The target was a carrier domain-containing protein from an unclassified member of the Verrucomicrobiota.

Target sequence: MTNTAQRVRELAAEEFQVSANEVQPTSGPEDIKGWDSTAHMRLMARIEETFSVSLDIEEIVEMVTIQAIIDTIKAKIGKS

Starting nanobody, numbered sequentially along the chain: EVQLVESGGGLVQAGGSLRLSCVASGITDYGEMRAWYRQPPGNERDWVATIHGTFILMADSVKGRFTVSRDNAKNTLYLQMNSLEPEDTATYYCWDHPNKIWGQGTLVTVSS

All structures and binding effects described here were inferred by computation, and none was observed in an experiment.

The first mutant carried L57R in the binder's CDR2, where leucine had rested against the target's S37, H40 and V61. It was predicted to bind much more weakly than the starting design. No reliable binding geometry emerged, possibly because a long, charged side chain was hard to accommodate beside the nonpolar V61. The starting design remained the current lead.

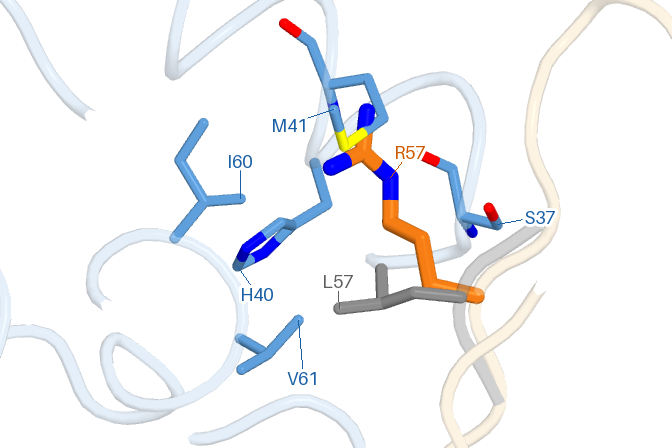
L57R overlaid on the lead's pose near target S37, H40, M41, I60 and V61, with the old side chain gray, the new one orange and target residues blue. Each close-up shows one of several predicted models, with close polar atoms joined by dashes; some don't hold up in repeat predictions, and the text doesn't count them.

The next mutant combined H52Y in CDR2 with H97A in CDR3. H52 had hydrogen-bonded to the backbone of target V61 and touched E62 and V64, while H97 had lain against target E58 and E62, hydrogen-bonding to the latter. Predicted affinity decreased sharply. Y52 reached target P29 and V64, but A97 made no lasting contact. Both histidines' hydrogen bonds disappeared, as did those from binder M58 and K63 to target S37 and T38, and the new packing probably could not compensate.

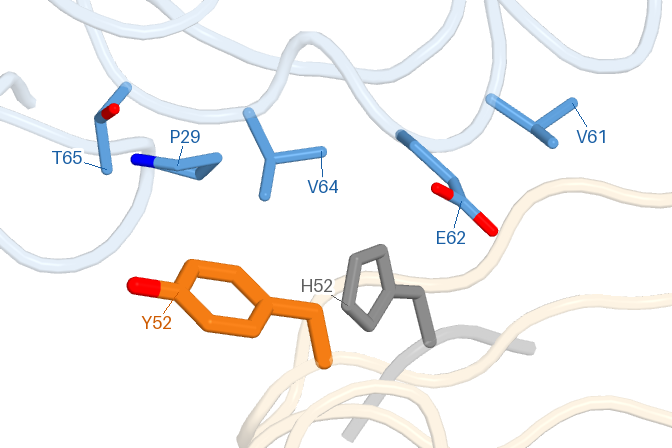
H52Y with target P29, V61, E62, V64 and T65.

F55K and H97K were then introduced together. The ring of F55, in CDR2, had covered target P29, D36, H40 and V64, and H97 had faced E58 and E62. This mutant came out far behind in the prediction, and its placement on the target was uncertain. Lysine might have complemented the nearby acidic residues, but any such attraction was evidently insufficient, and the two mutations could not be judged separately.

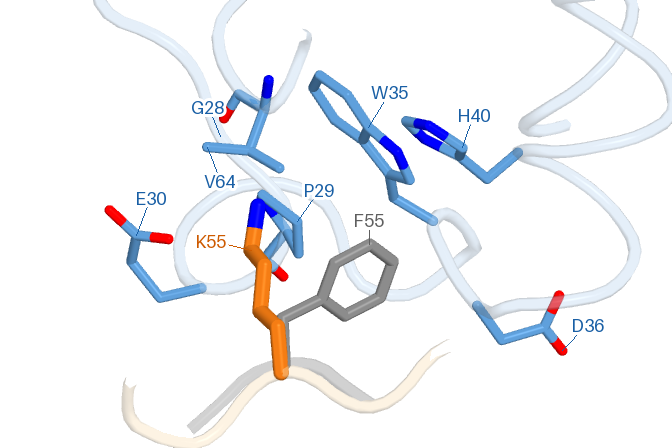
F55K overlaid on the lead's pose, among target G28, P29, E30, W35, D36, H40 and V64.

H52Y was next made alone, replacing the histidine that bonded to the target's V61 backbone and touched E62 and V64. It gave a poorer predicted binder. Tyrosine again met P29 and V64, and the hydrogen bonds from binder positions 52, 58 and 63 were again lost, suggesting that the larger ring cost more than it gained in this setting. The decline was milder than with H97A included, so H97 appeared to be useful here.

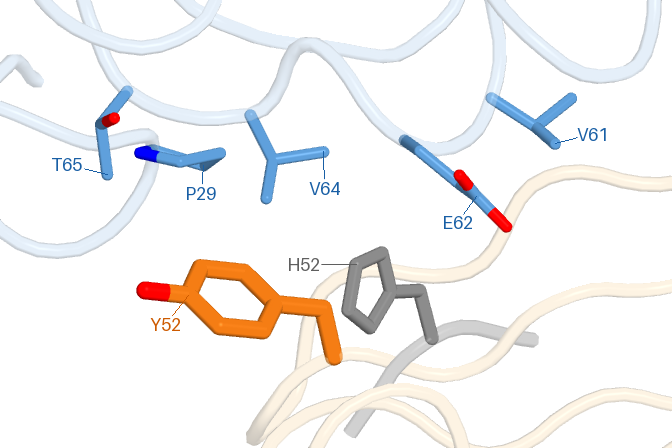
H52Y as a single mutation, beside target P29, V61, E62, V64 and T65.

Another mutant paired L57Y with W95H. L57 had contacted target S37, H40 and V61, whereas W95, in CDR3, had only grazed target E58. The pair was predicted to diminish binding greatly, and no dependable complex was obtained. Tyrosine may have been too bulky for the leucine's site, although the loss of the tryptophan could also have mattered.

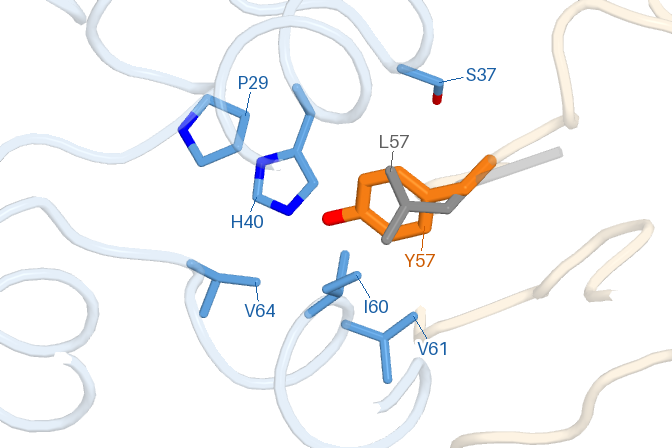
L57Y with target P29, S37, H40, I60, V61 and V64.

F55L exchanged the ring lying on target P29, D36, H40 and V64 for a branched aliphatic side chain. The mutant was predicted to bind far more weakly and could not be docked with confidence. Since leucine is also hydrophobic, the site seemed to require something more specific, perhaps a flat face against the proline and histidine rings.

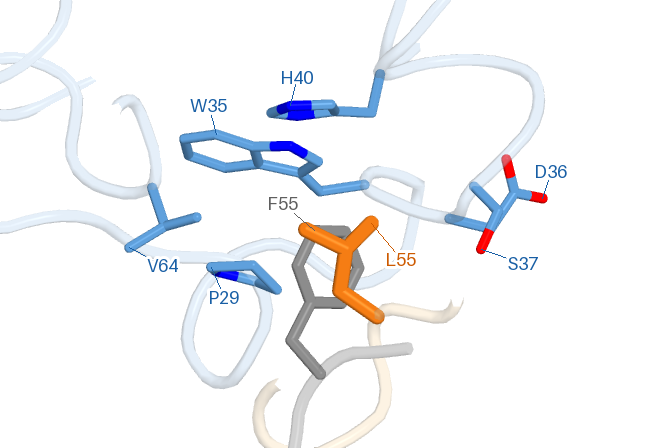
F55L among target P29, W35, D36, S37, H40 and V64.

M33H in CDR1 was combined with T50D in CDR2. M33 had touched target E62, and T50 had touched target V61. Predicted affinity decreased. H33 contacted V61 and formed a hydrogen bond to E62, but binder H97 lost its own bond to that glutamate, along with its contact with E58. One hydrogen bond had thus merely replaced another, while D50 put a negative charge against V61 on an already acidic helix. Either effect might have contributed.

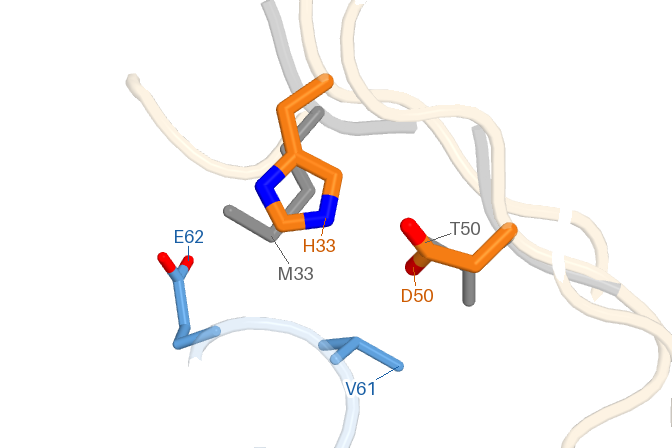
M33H and T50D with target V61 and E62.

The adjacent mutations F55P and I56L replaced the ring on target P29, D36, H40 and V64 and an isoleucine that only brushed S37. The result was a much poorer predicted binder. The nanobody adopted a different pose, in which neither new residue held a contact with the target. Proline removed the aromatic surface and may also have distorted CDR2, though the effect of I56L was not separated.

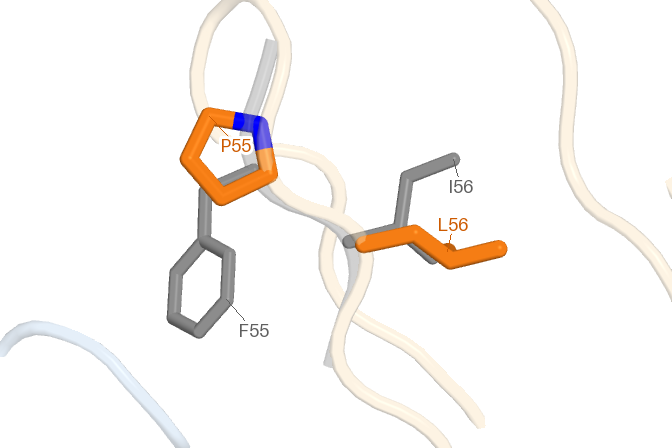
F55P and I56L, with the earlier binder overlaid on the new pose and no target residue near enough to draw.

H97I placed a nonpolar residue where histidine had met target E58 and hydrogen-bonded to E62. It came out far behind in the prediction, without a trustworthy pose. A branched hydrocarbon probably suited these glutamates poorly, since it would occupy space next to their charges while offering no hydrogen bond.

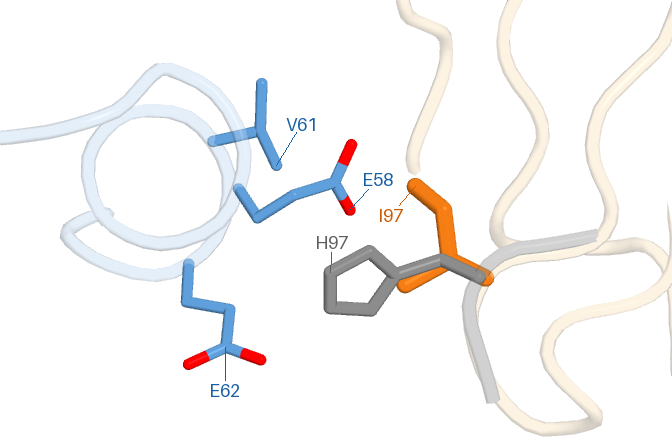
H97I overlaid on the lead's pose, near target E58, V61 and E62.

F55W enlarged the aromatic group that sat against target P29, D36, H40 and V64. Predicted affinity decreased steeply, and the binding geometry became uncertain. Aromatic character was therefore insufficient by itself. Taken with F55L, this suggested a site closely matched to the size and shape of phenylalanine.

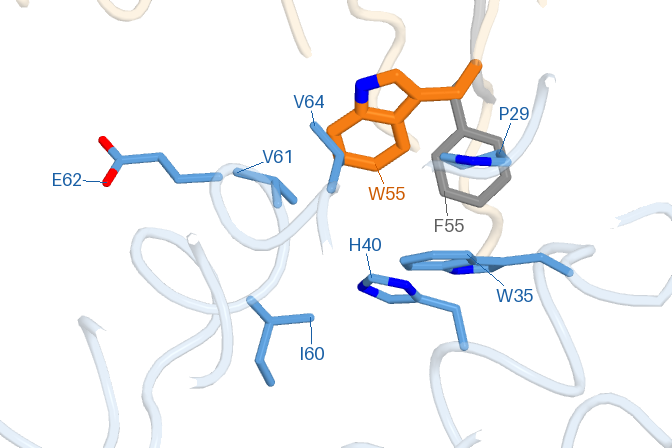
F55W overlaid on the lead's pose, among target P29, W35, H40, I60, V61, E62 and V64.

M33W replaced the flexible methionine beside target E62 with a rigid double ring. The mutant was predicted to bind much more weakly. No convincing complex was found, perhaps because tryptophan crowded the target helix bearing V61 and E62.

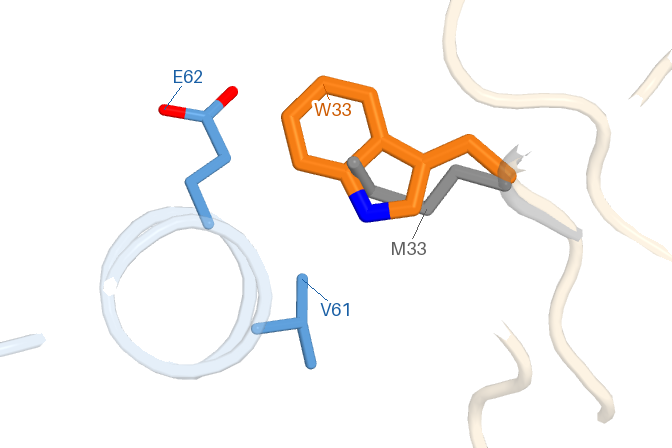
M33W overlaid on the lead's pose, next to target V61 and E62.

I56R altered a CDR2 residue that had made only glancing contact with target S37. It was predicted to diminish binding severely and yielded no reliable pose. So marginal a contact did not explain the result, although an effect on the nanobody's own structure was possible. The starting design was still the current lead.

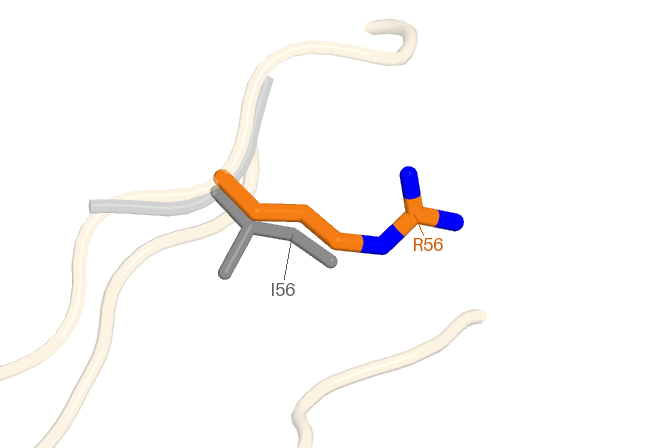
I56R, with no target residue close enough to be drawn.

G53K in CDR2 was then combined with H97A. G53 had made no persistent contact, while H97 had touched target E58 and hydrogen-bonded to E62. This mutant was predicted to bind more tightly and became the current lead. K53 formed a salt bridge with target E30, and A97 only skimmed E62. The interface also shifted: binder M33, Y37 and W47 gained contacts with target V64, E58 and V61, respectively, while T50 left V61 and H52 lost both its backbone hydrogen bond and its contact with E62. The salt bridge was a plausible source of the gain, especially as H97A had seemed costly earlier, but G53K was never tested alone.

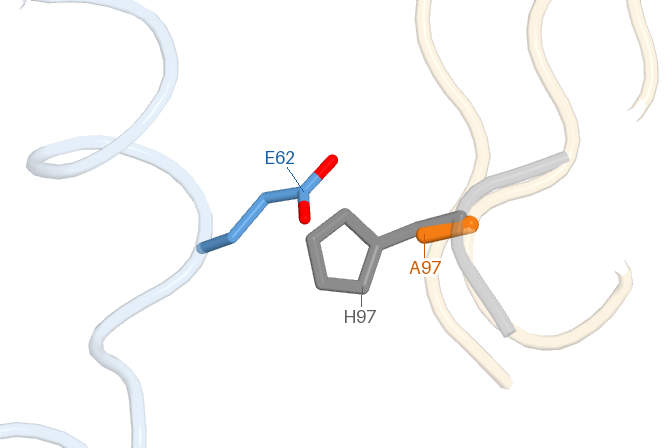
H97A beside target E62, with the earlier binder overlaid on the new pose.

On this lead, M33F was paired with W95Y. M33 now lay against target V61, E62 and V64, and W95 now hydrogen-bonded to E62. The mutant came out behind in the prediction. F33 kept E62 and V64 but lost V61, and Y95 made only faint contact with E62. The missing hydrogen bond was one likely cost, and the rigid ring at position 33 may have been another.

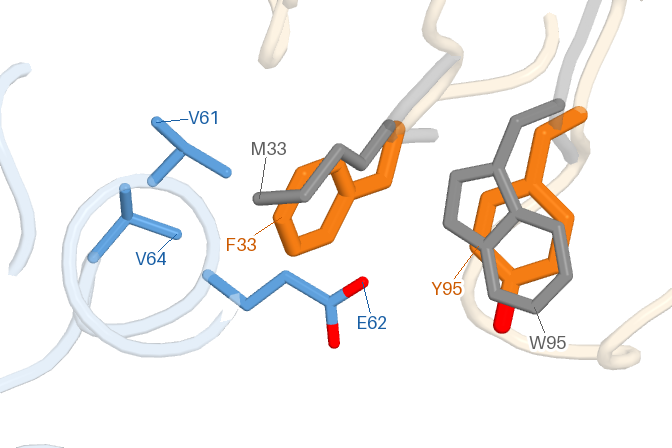
M33F and W95Y with target V61, E62 and V64.

M33L made a more conservative change to the methionine touching target V61, E62 and V64. Predicted affinity increased, and the mutation was carried into the current lead. L33 contacted E62 and V64 but not V61, so additional contacts did not account for the gain. Leucine may have offered a compact hydrophobic fit, with less flexibility to lose on binding than methionine.

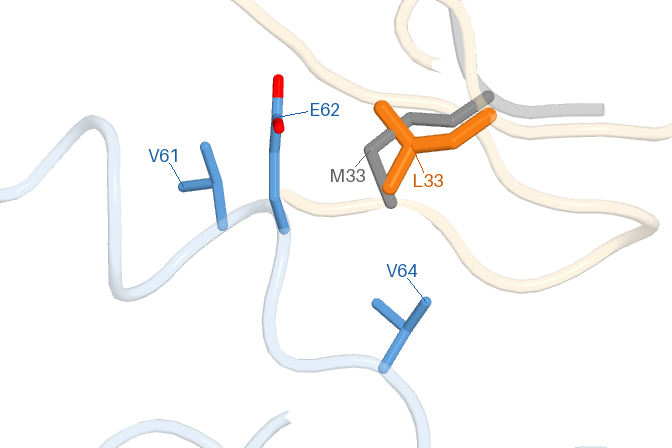
M33L with target V61, E62 and V64.

H52Y was then made in a background containing L33, K53 and A97, where H52 touched only target V64. This time it was predicted to boost binding, and the mutant became the current lead. Y52 contacted target P29 as well as V64, and binder A97 settled against E62. The tyrosine had the same partners as before, but the histidine it replaced no longer had a hydrogen bond to give up. The extra packing could therefore have become a net gain, illustrating why a mutation's value depends on its background.

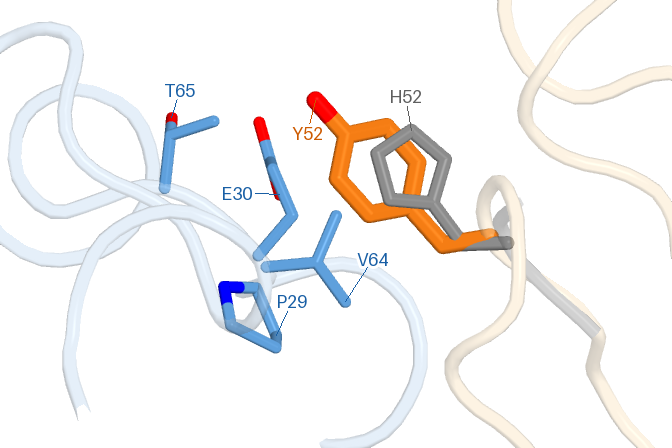
H52Y with target P29, E30, V64 and T65.

I56V trimmed a methyl group from the residue that brushed target S37. Predicted affinity was essentially unchanged, and the current lead kept I56. Valine made the same faint contact and, unlike arginine, preserved the branched, nonpolar character that this position may have needed.

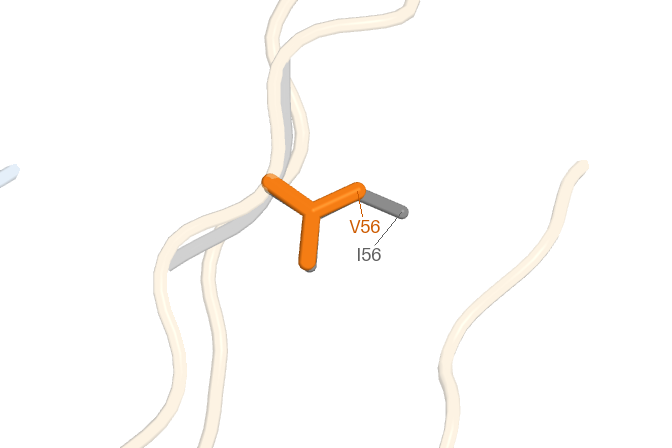
I56V, with no target residue within drawing distance.

L33N and L57I were made together. L33 had rested on target E62 and V64, and L57 on S37, H40 and V61. The mutant was a poorer predicted binder and was set aside. The polar N33 retained only a slight contact with V64, while I57, branched closer to its backbone, kept H40 and V61 but lost S37. Packing had thinned at both sites, and either loss could have been responsible.

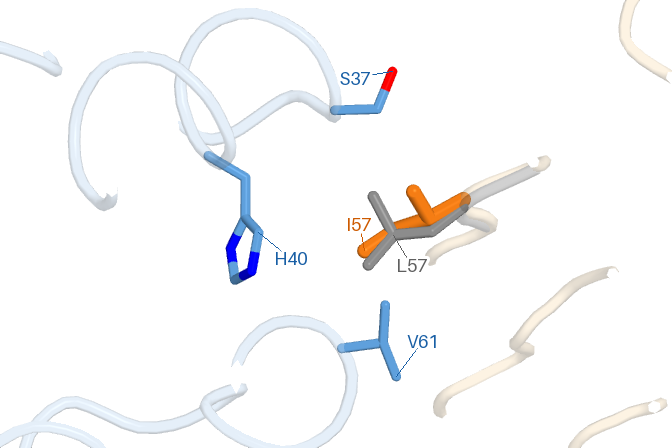
L57I with target S37, H40 and V61.

L57R was also tested on the current lead, where leucine still contacted target S37, H40 and V61. The mutant came out far behind in the prediction, once again without a dependable pose. The changes elsewhere had apparently done nothing to make this site receptive to a long, charged side chain.

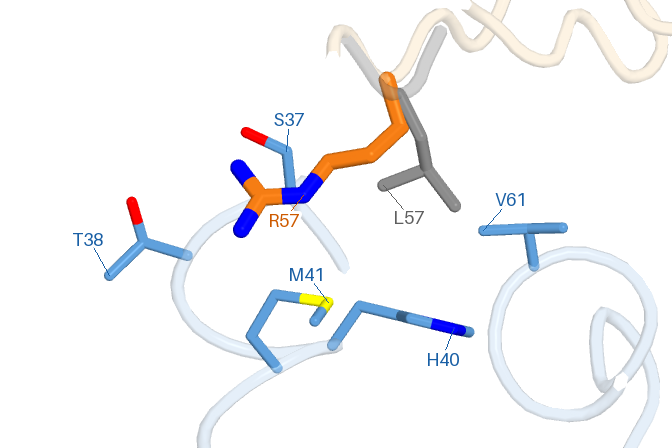
L57R overlaid on the lead's pose, near target S37, T38, H40, M41 and V61.

The best design overall carried M33L, H52Y, G53K and H97A. It had a confidently modelled interface and was predicted to bind far more tightly than the starting nanobody.

Final sequence: EVQLVESGGGLVQAGGSLRLSCVASGITDYGELRAWYRQPPGNERDWVATIYKTFILMADSVKGRFTVSRDNAKNTLYLQMNSLEPEDTATYYCWDAPNKIWGQGTLVTVSS

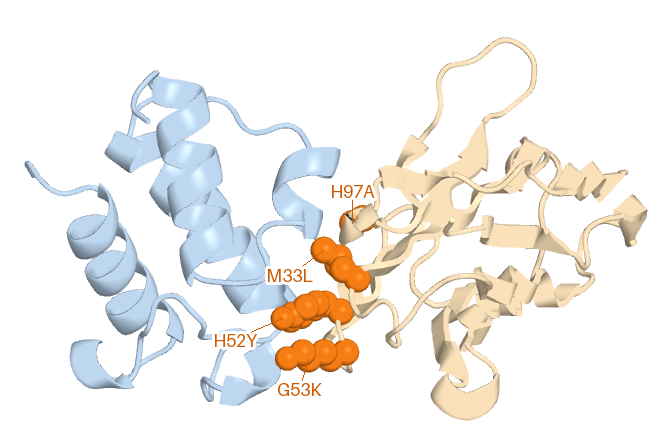
The final complex, with the target pale blue, the binder pale orange and the side chains that differ from the start shown as orange spheres.

The predictions favored a binder that covered the target's P29, H40, V61 and V64 with closely fitting, largely nonpolar side chains. CDR2 carried much of this interface. Phenylalanine was preferred at position 55, against target P29, W35, D36, S37, H40 and V64, and leucine at position 57, against S37, H40 and V61. Leucine at 33 and tyrosine at 52 added packing around V64, although tyrosine was favored only after the histidine there had lost its hydrogen bond. Binder Y37, W47 and T50 completed the contact with the target helix bearing I57, E58 and V61.

The favored design also met the target's acidic residues with suitable partners: K53 formed a salt bridge with E30, and W95 donated a hydrogen bond to E62, beside a small alanine at 97 that had entered together with K53. The predictions argued against tryptophan at 33, either leucine or tryptophan at 55, and isoleucine at 97. They also disfavored arginine at 56 or 57, so positive charge appeared useful only where it could reach an acidic partner without disturbing the packing.